# Mutational analysis of a nanobody against an AsnC/Lrp ligand-binding domain

The target was an AsnC/Lrp ligand-binding domain-containing transcription regulator from the TACK group of archaea. The sequence used may represent one domain of the protein.

Target sequence: MSIAFVLLNAELGAEGELLNQVKSIEHVKYVYVLYGAYDLVVKIEAPDSETLKKTISGQIRQLKNVRSTLTMTVIE

The site examined consisted mainly of the end of a helix, the following loop and the β-strand beyond it. The binder was a 121-residue nanobody with three complementarity-determining loops (CDR1 to CDR3), and its starting version could not be placed reliably on the target.

Starting nanobody: EVQLVESGGGLVQAGGSLRLSCAASGRTSNIDTTGWFRQAPGKERTFVARISSSGSSTYYADSVKGRFTISRDNAKNTVYLQMNSLKPEDTAIYYCAATVRLAPGIYRWYWGQGTQVTVSS

Modelled complex:
Amino acid sequence: MSIAFVLLNAELGAEGELLNQVKSIEHVKYVYVLYGAYDLVVKIEAPDSETLKKTISGQIRQLKNVRSTLTMTVIE
Amino acid sequence: EVQLVESGGGLVQAGGSLRLSCAASGRTSNIDTTGWFRQAPGKERTFVARISSSGSSTYYADSVKGRFTISRDNAKNTVYLQMNSLKPEDTAIYYCAATVRLAPGIYRWYWGQGTQVTVSS
């Protein structure tokens, strides 16, 4: 089990769309809507580190309405 | 806590149809969205379709548009995936998932155990 938290900022005015787009992403466990520097934080729980990286790089970062991300991988 | 149980999977010939069901139990009143994902042998799990708790908003992956229809029966707390014009590439384990609103701005995902769909050529 590999875990990461990904902070996301949406394109201006696309915060609601970004939240809905995350619902199409595998391995998402929790989403928190935030106030401040970021709009969302997403907790991802993947079976292994390779799947975790593919989810973040191949799905999260490829979302149309994502302006920026910050990834924090949990170290065991 | 929400539990999801899928049913309706099986073996079907190409061009055929199946209807999958996802029955939700537990604290179902806070379900925001329910949907389907699938995982083909040796592949990543991918999104198929989702429906809002009201039933008014649906969204489909491009690969299934026009062939699959997602619907819900709120009296039974059940979401359906009607799969028509099935192709061998639709062969996968189909997983139901629900997004539950725990509090304003806080969402949690719950997953079922999956149901096998096999489409023979």

All structures and effects on binding described here were computed, and none was measured. Residues are numbered sequentially along each chain, not by an antibody scheme. Each step mutated the best design so far, called the incumbent, and was judged against it.

## 1. Ile106Trp + Trp109Gln

The CDR3 mutations Ile106Trp + Trp109Gln were predicted to impair binding. They added a large aromatic ring at one position and replaced another with a polar amide. Neither the parent nor the variant had a dependable pose, so no contact could account for the result. The starting design remained the incumbent.

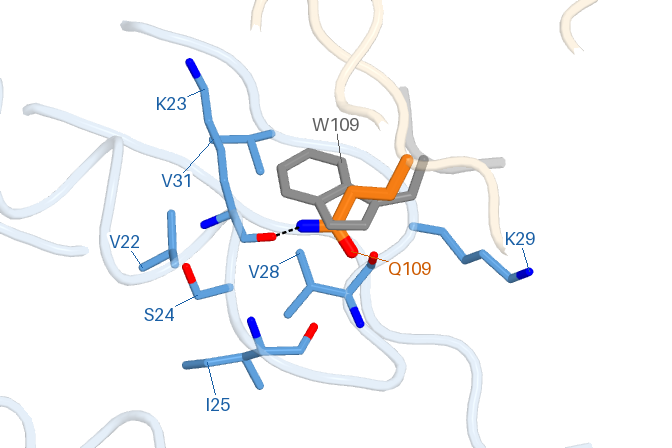
Trp109Gln near target Val22, Lys23, Val28, Lys29 and Val31, with the old side chain in gray, the new one in orange and target residues in blue. Only one of the repeated predictions is pictured each time, with dashes for its possible hydrogen bonds; the discussion ignores those that don't recur across predictions.

## 2. Tyr107Arg + Arg108Asn

With Tyr107Arg + Arg108Asn, predicted affinity decreased. The pair removed an aromatic ring from CDR3 and shifted a positive charge by one position. The binding mode remained uncertain, and the mutations were discarded.

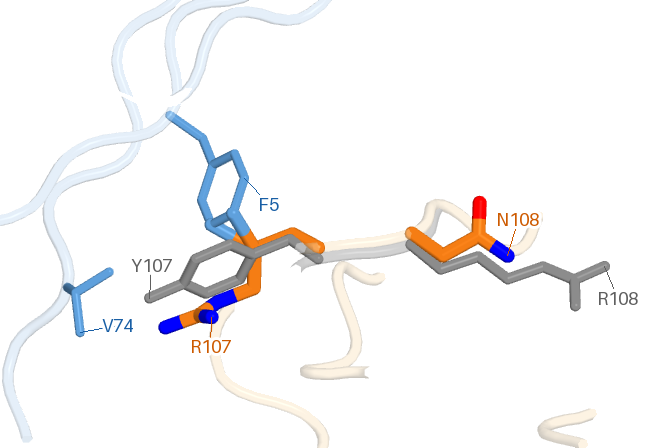
Tyr107Arg + Arg108Asn with target Phe5 and Val74, the old binder overlaid on the new pose.

## 3. Leu102Ile + Arg108Asn

Leu102Ile + Arg108Asn was inferior by the score. One mutation altered the branching of a hydrophobic CDR3 side chain, while the other replaced a long cation with a short, neutral amide. No reliable complex emerged to explain the loss, and the incumbent stood.

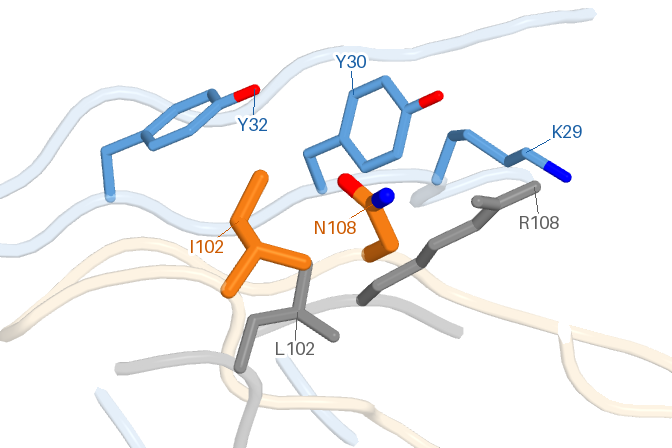
Leu102Ile + Arg108Asn beside target Lys29, Tyr30 and Tyr32.

## 4. Arg50Thr + Arg108Val

The variant carrying Arg50Thr + Arg108Val was predicted to bind more weakly. Arginines in CDR2 and CDR3 both gave way to small, β-branched residues. Shedding these charges did not settle the nanobody into a defined position, and neither mutation was kept.

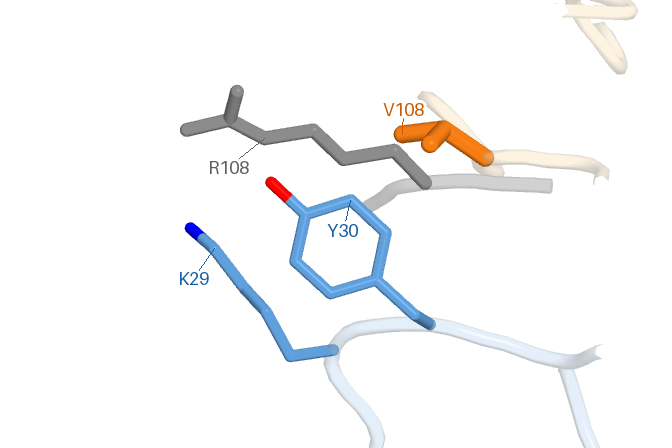
Arg108Val shown with target Lys29 and Tyr30.

## 5. Tyr107Leu

Tyr107Leu alone was predicted to impair binding. It exchanged a phenol ring in CDR3 for a smaller aliphatic group. Because placement was uncertain both before and after, the structural cause was unknown. The starting design was retained.

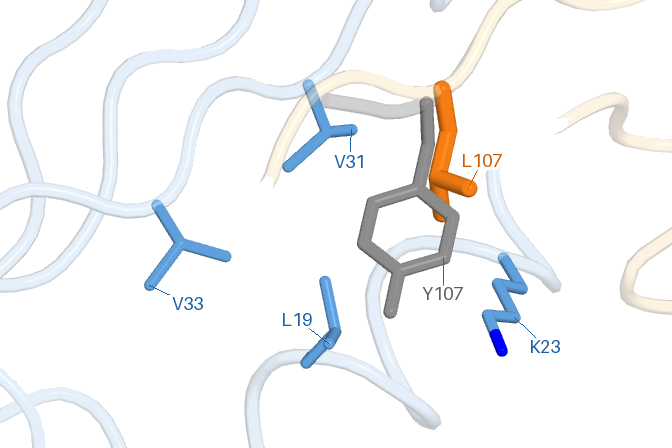
Tyr107Leu near target Leu19, Lys23, Val31 and Val33.

## 6. Tyr107Leu + Arg108Thr

The combination Tyr107Leu + Arg108Thr was predicted to improve binding and became the incumbent. The nanobody now adopted a well-defined pose, with CDR3 lying along the target strand. Binder Leu107 formed a main-chain hydrogen bond with the backbone of target Val31. Binder Thr108 hydrogen-bonded to the backbone of target Lys29 and rested against target Tyr30.

This variant differed from that of step 5 only by Arg108Thr, so threonine made the difference when Leu107 was present. Its preference for an extended backbone, together with its hydroxyl group, plausibly suited strand pairing. Whether it would have helped without Leu107 was not tested.

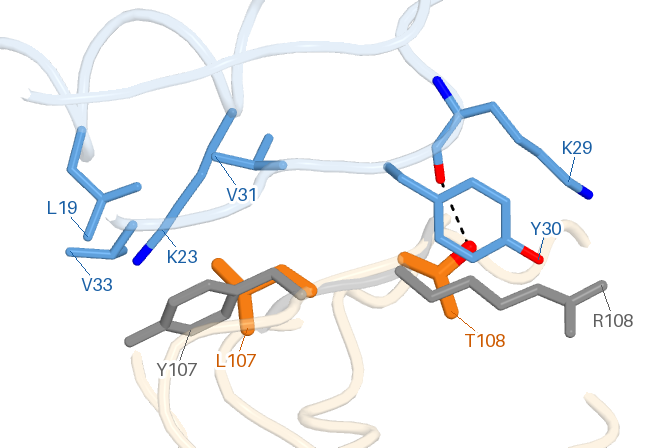
Tyr107Leu + Arg108Thr alongside target Leu19, Lys23, Lys29, Tyr30, Val31 and Val33.

## 7. Gly105Val + Trp109Leu

Predicted affinity decreased sharply with Gly105Val + Trp109Leu. In the incumbent, Gly105 shared a backbone hydrogen bond with target Val33, and Trp109 lay against target Lys23, Val28, Lys29, Tyr30 and Val31. The variant could no longer be placed reliably and was dropped. Leucine may have covered too little of the surface occupied by the indole, and valine may have strained the loop, but the two effects were not separated.

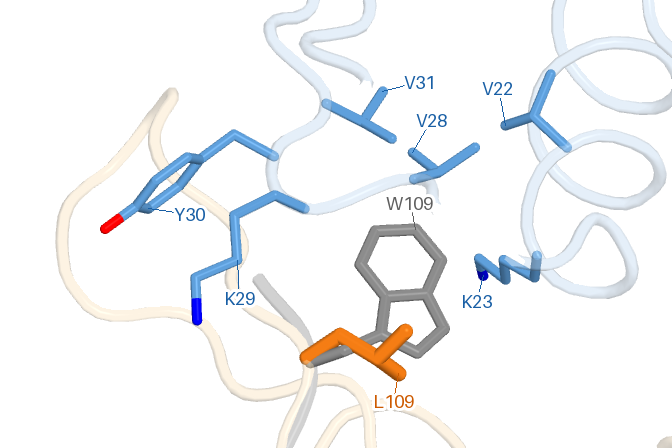
Trp109Leu among target Val22, Lys23 and Val28 to Val31, the variant superposed on the earlier design's pose.

## 8. Gly105Asn + Ile106Val

Gly105Asn + Ile106Val left predicted affinity essentially unchanged. Binder Asn105 preserved the main-chain pairing with target Val33, adding a further hydrogen bond to that residue's backbone and some packing against it. Binder Val106 contacted target Tyr32, as isoleucine had. The added interactions brought no net gain, possibly because the smaller valine or the cost of desolvating an amide offset them. The incumbent was not replaced.

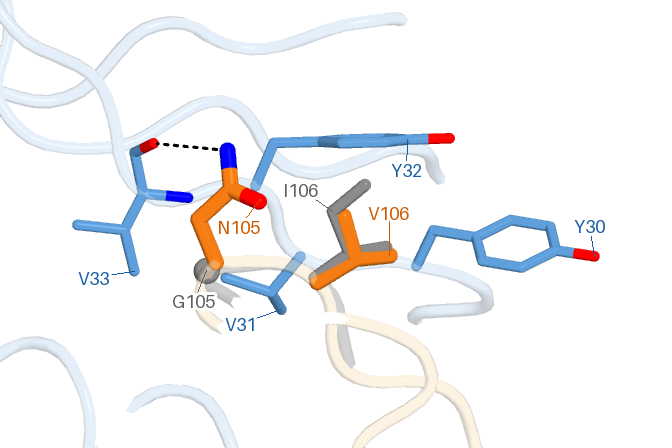
Gly105Asn + Ile106Val next to target Tyr30, Val31, Tyr32 and Val33.

## 9. Gly105Leu

The single mutation Gly105Leu was predicted to destabilize the complex severely and was rejected. The pose in which binder Gly105 paired with target Val33 was no longer supported. Since asparagine had been tolerated in step 8, the mere presence of a side chain was an unlikely cause. The position may require a backbone conformation that glycine and asparagine adopt readily, or it may accommodate hydrophobic bulk poorly.

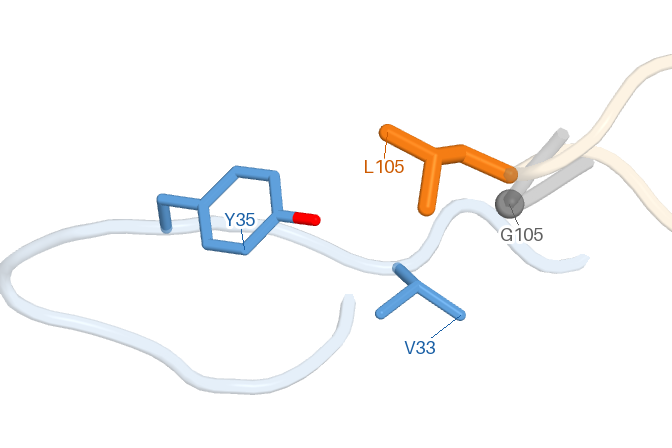
Gly105Leu with target Val33 and Tyr35.

## 10. Leu102Ile + Trp109Thr

Leu102Ile + Trp109Thr was far inferior by the score. Binder Leu102 had leaned on target Tyr30, while binder Trp109 had spanned the surface from target Lys23 to the strand. The variant lacked a credible pose and was set aside. Replacing the broad indole with threonine was the more drastic chemical change and the likelier cause, although this step did not isolate it.

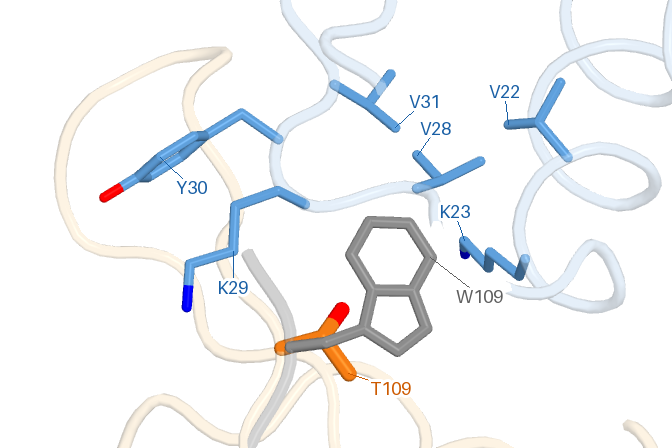
Trp109Thr with target Val22, Lys23 and Val28 to Val31, the variant overlaid on the earlier design's pose.

## 11. Gly105Val + Leu107Ser

With Gly105Val + Leu107Ser, the nanobody was predicted to bind much more weakly. The original residues had paired with the backbones of target Val33 and Val31, respectively, and their replacement left the binding mode unresolved. Side chains influence where a main chain can lie, so either mutation might have disturbed the pairing. The incumbent stood.

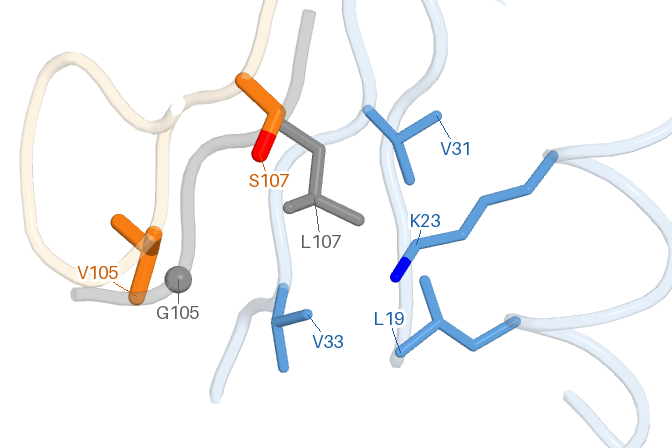
Gly105Val + Leu107Ser near target Leu19, Lys23, Val31 and Val33.

## 12. Asp32Gly + Leu107Asn

Asp32Gly + Leu107Asn was predicted to impair binding greatly. Asp32 in CDR1 had formed a salt bridge with target Lys23, and binder Leu107 had paired with target Val31. The mutations removed the carboxylate and made a hydrophobic position polar, either of which could have been costly. No trustworthy pose remained, and both were discarded.

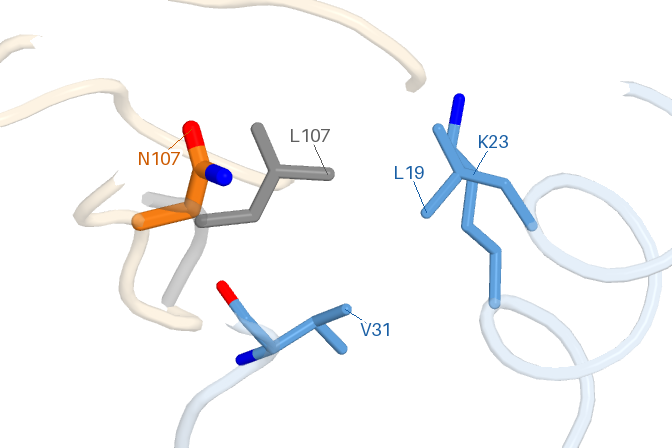
Leu107Asn beside target Leu19, Lys23 and Val31, the variant superposed on the earlier design's pose.

## 13. Thr99Val

Thr99Val was predicted to stabilize the complex and was carried forward. Threonine at this CDR3 position had only grazed target Lys23, whereas valine packed against it. Thr33 in CDR1 also gained a hydrogen bond and a packing contact with the same lysine.

The mutation replaced a hydroxyl with a methyl group at almost constant size. Lysine has a long hydrocarbon stem beneath its charged tip, and a nonpolar neighbor probably suited that stem better.

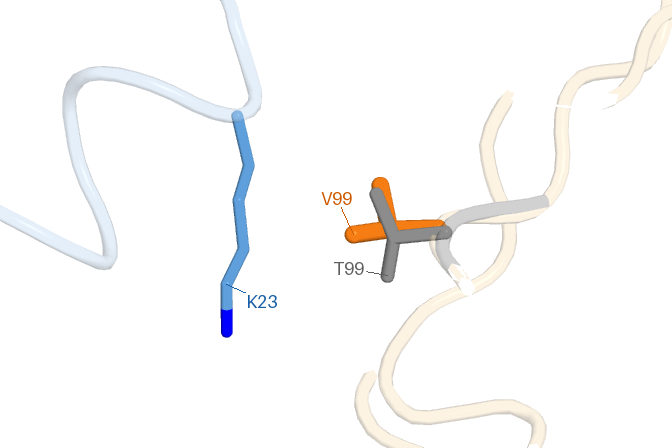
Thr99Val shown with target Lys23.

## 14. Arg50Trp + Trp109Val

A large decrease in predicted affinity followed Arg50Trp + Trp109Val. Arg50 in CDR2 had hydrogen-bonded to target Ser24 and the backbone of target Asn20, and had lain against target Asn20 and Lys23. Binder Trp109 had covered target Val28 to Val31. The variant had no well-supported placement and was not kept. The result matched the other losses involving Trp109, although a rigid ring at binder position 50 could also have contributed.

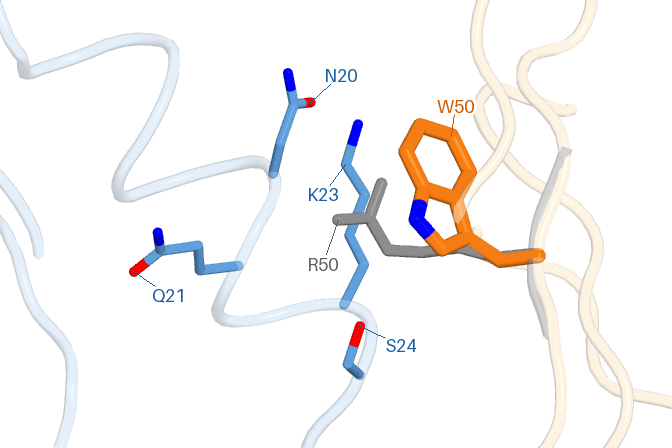
Arg50Trp with target Asn20, Gln21, Lys23 and Ser24, the variant overlaid on the earlier design's pose.

## 15. Ile106Trp

The Ile106Trp variant was predicted to bind far more weakly and was rejected. Isoleucine had contacted target Tyr32. Tryptophan kept that contact, added a hydrogen bond to the same tyrosine and reached target Tyr30. Elsewhere, binder framework residue Phe37 lost its contact with target Ile25.

These changes did not readily explain so large a penalty. The bulky ring may have strained the fit of the paired strand, which would be consistent with the tolerance of valine in step 8.

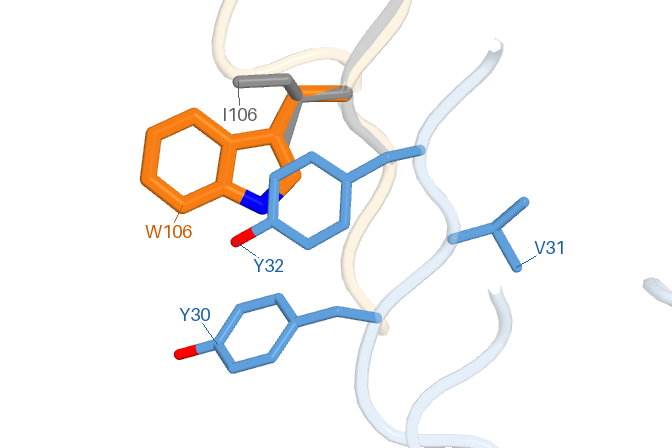
Ile106Trp next to target Tyr30, Val31 and Tyr32.

## 16. Arg50Asn + Leu102Ile

With Arg50Asn + Leu102Ile, predicted affinity increased, and the variant became the incumbent. Binder Asn50 gave up the arginine's hydrogen bonds to target Asn20 and Ser24 and made only marginal contact with target Lys23. Binder Ile102 sat against target Tyr30, as leucine had. The contact between binder Phe37 and target Ile25 disappeared here too, so its loss alone was unlikely to explain step 15.

The contacts did not account for the gain. Removing a positive charge near target Lys23 may have relieved repulsion, or isoleucine may have shaped CDR3 more favorably, but neither mutation was tested alone.

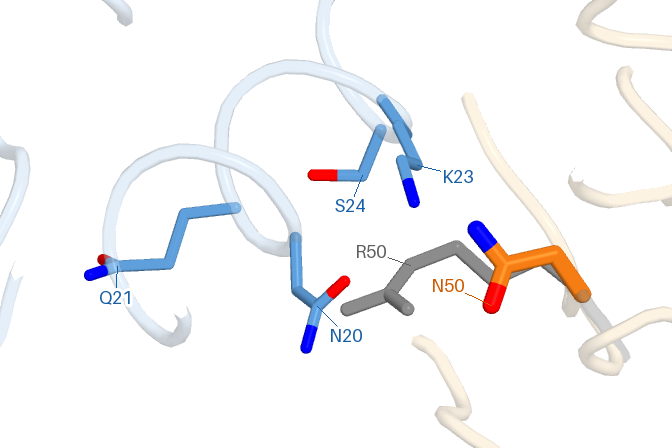
Arg50Asn near target Asn20, Gln21, Lys23 and Ser24.

## 17. Gly105Leu + Leu107Thr

Gly105Leu + Leu107Thr was predicted to destabilize the complex strongly. Both binder positions had supplied backbone hydrogen bonds to the target strand, and in this incumbent Leu107 also made a hydrophobic contact with target Leu19. The variant lost its defined pose and was dropped. Gly105Leu had been highly damaging by itself in step 9, so the effect of Leu107Thr could not be judged.

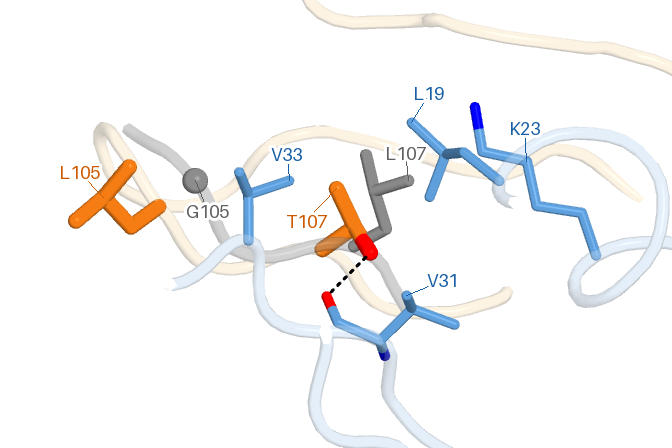
Gly105Leu + Leu107Thr alongside target Leu19, Lys23, Val31 and Val33.

## 18. Asn50Pro + Thr108Gln

The pair Asn50Pro + Thr108Gln was greatly inferior by the score. In the incumbent, Asn50 had brushed target Lys23, and Thr108 had engaged target Lys29 and Tyr30. The variant was modelled in a different pose, with Pro50 against target Val74 and Gln108 just reaching target Leu34. Proline may have distorted CDR2, or glutamine may have supported strand pairing less well than threonine. Neither was retained.

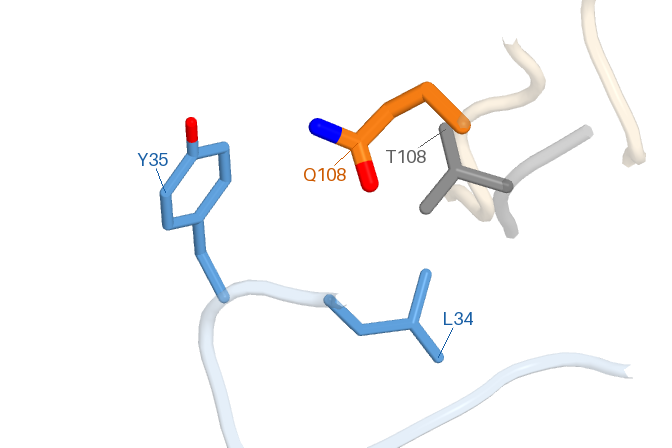
Thr108Gln with target Leu34 and Tyr35, the old binder superposed on the new pose.

## The resulting design and what the target favored

The best design was that of step 16, carrying Arg50Asn + Thr99Val + Leu102Ile + Tyr107Leu + Arg108Thr. It was predicted to bind far more tightly than the starting nanobody, and its interface was modelled with confidence.

Final nanobody: EVQLVESGGGLVQAGGSLRLSCAASGRTSNIDTTGWFRQAPGKERTFVANISSSGSSTYYADSVKGRFTISRDNAKNTVYLQMNSLKPEDTAIYYCAAVVRIAPGILTWYWGQGTQVTVSS

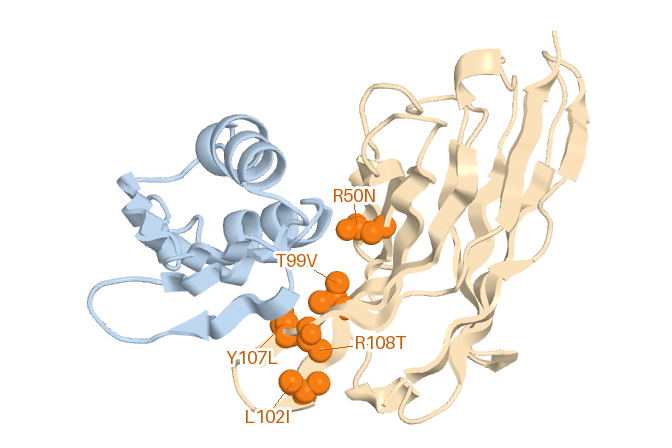
The whole final complex, with the target in pale blue, the binder in pale orange and side chains that differ from the start as orange spheres.

The predictions favored a CDR3 that paired with the target strand, with binder positions 105, 107 and 108 hydrogen-bonding to the backbones of target Val33, Val31 and Lys29. Glycine suited position 105, leucine at 107 reached target Leu19, and threonine was preferred beside it at 108. Medium-sized aliphatic residues at binder positions 102 and 106 met target Tyr30 and Tyr32, and Gly105Asn + Ile106Val was tolerated. The large ring of binder Trp109 bridged helix and strand. Every variant lacking it was inferior, although each also carried a second mutation.

Around target Lys23, the favored arrangement combined a carboxylate at binder position 32, a hydrogen-bonding threonine at 33 and a small hydrophobic residue at 99, with a short, neutral residue acceptable at 50. Binder Phe37, Phe47 and Tyr59 completed the interface around target Ser24, and framework Arg45 of the binder formed a salt bridge with target Glu26.

The predictions argued against branched hydrophobic residues at binder position 105 and tryptophan at 106. On the weaker evidence of paired mutations, they also disfavored polar residues at 107 and smaller residues at 109. Preserving the paired strand and matching the chemistry of the target lysine were better guides to predicted affinity than simply adding contacts.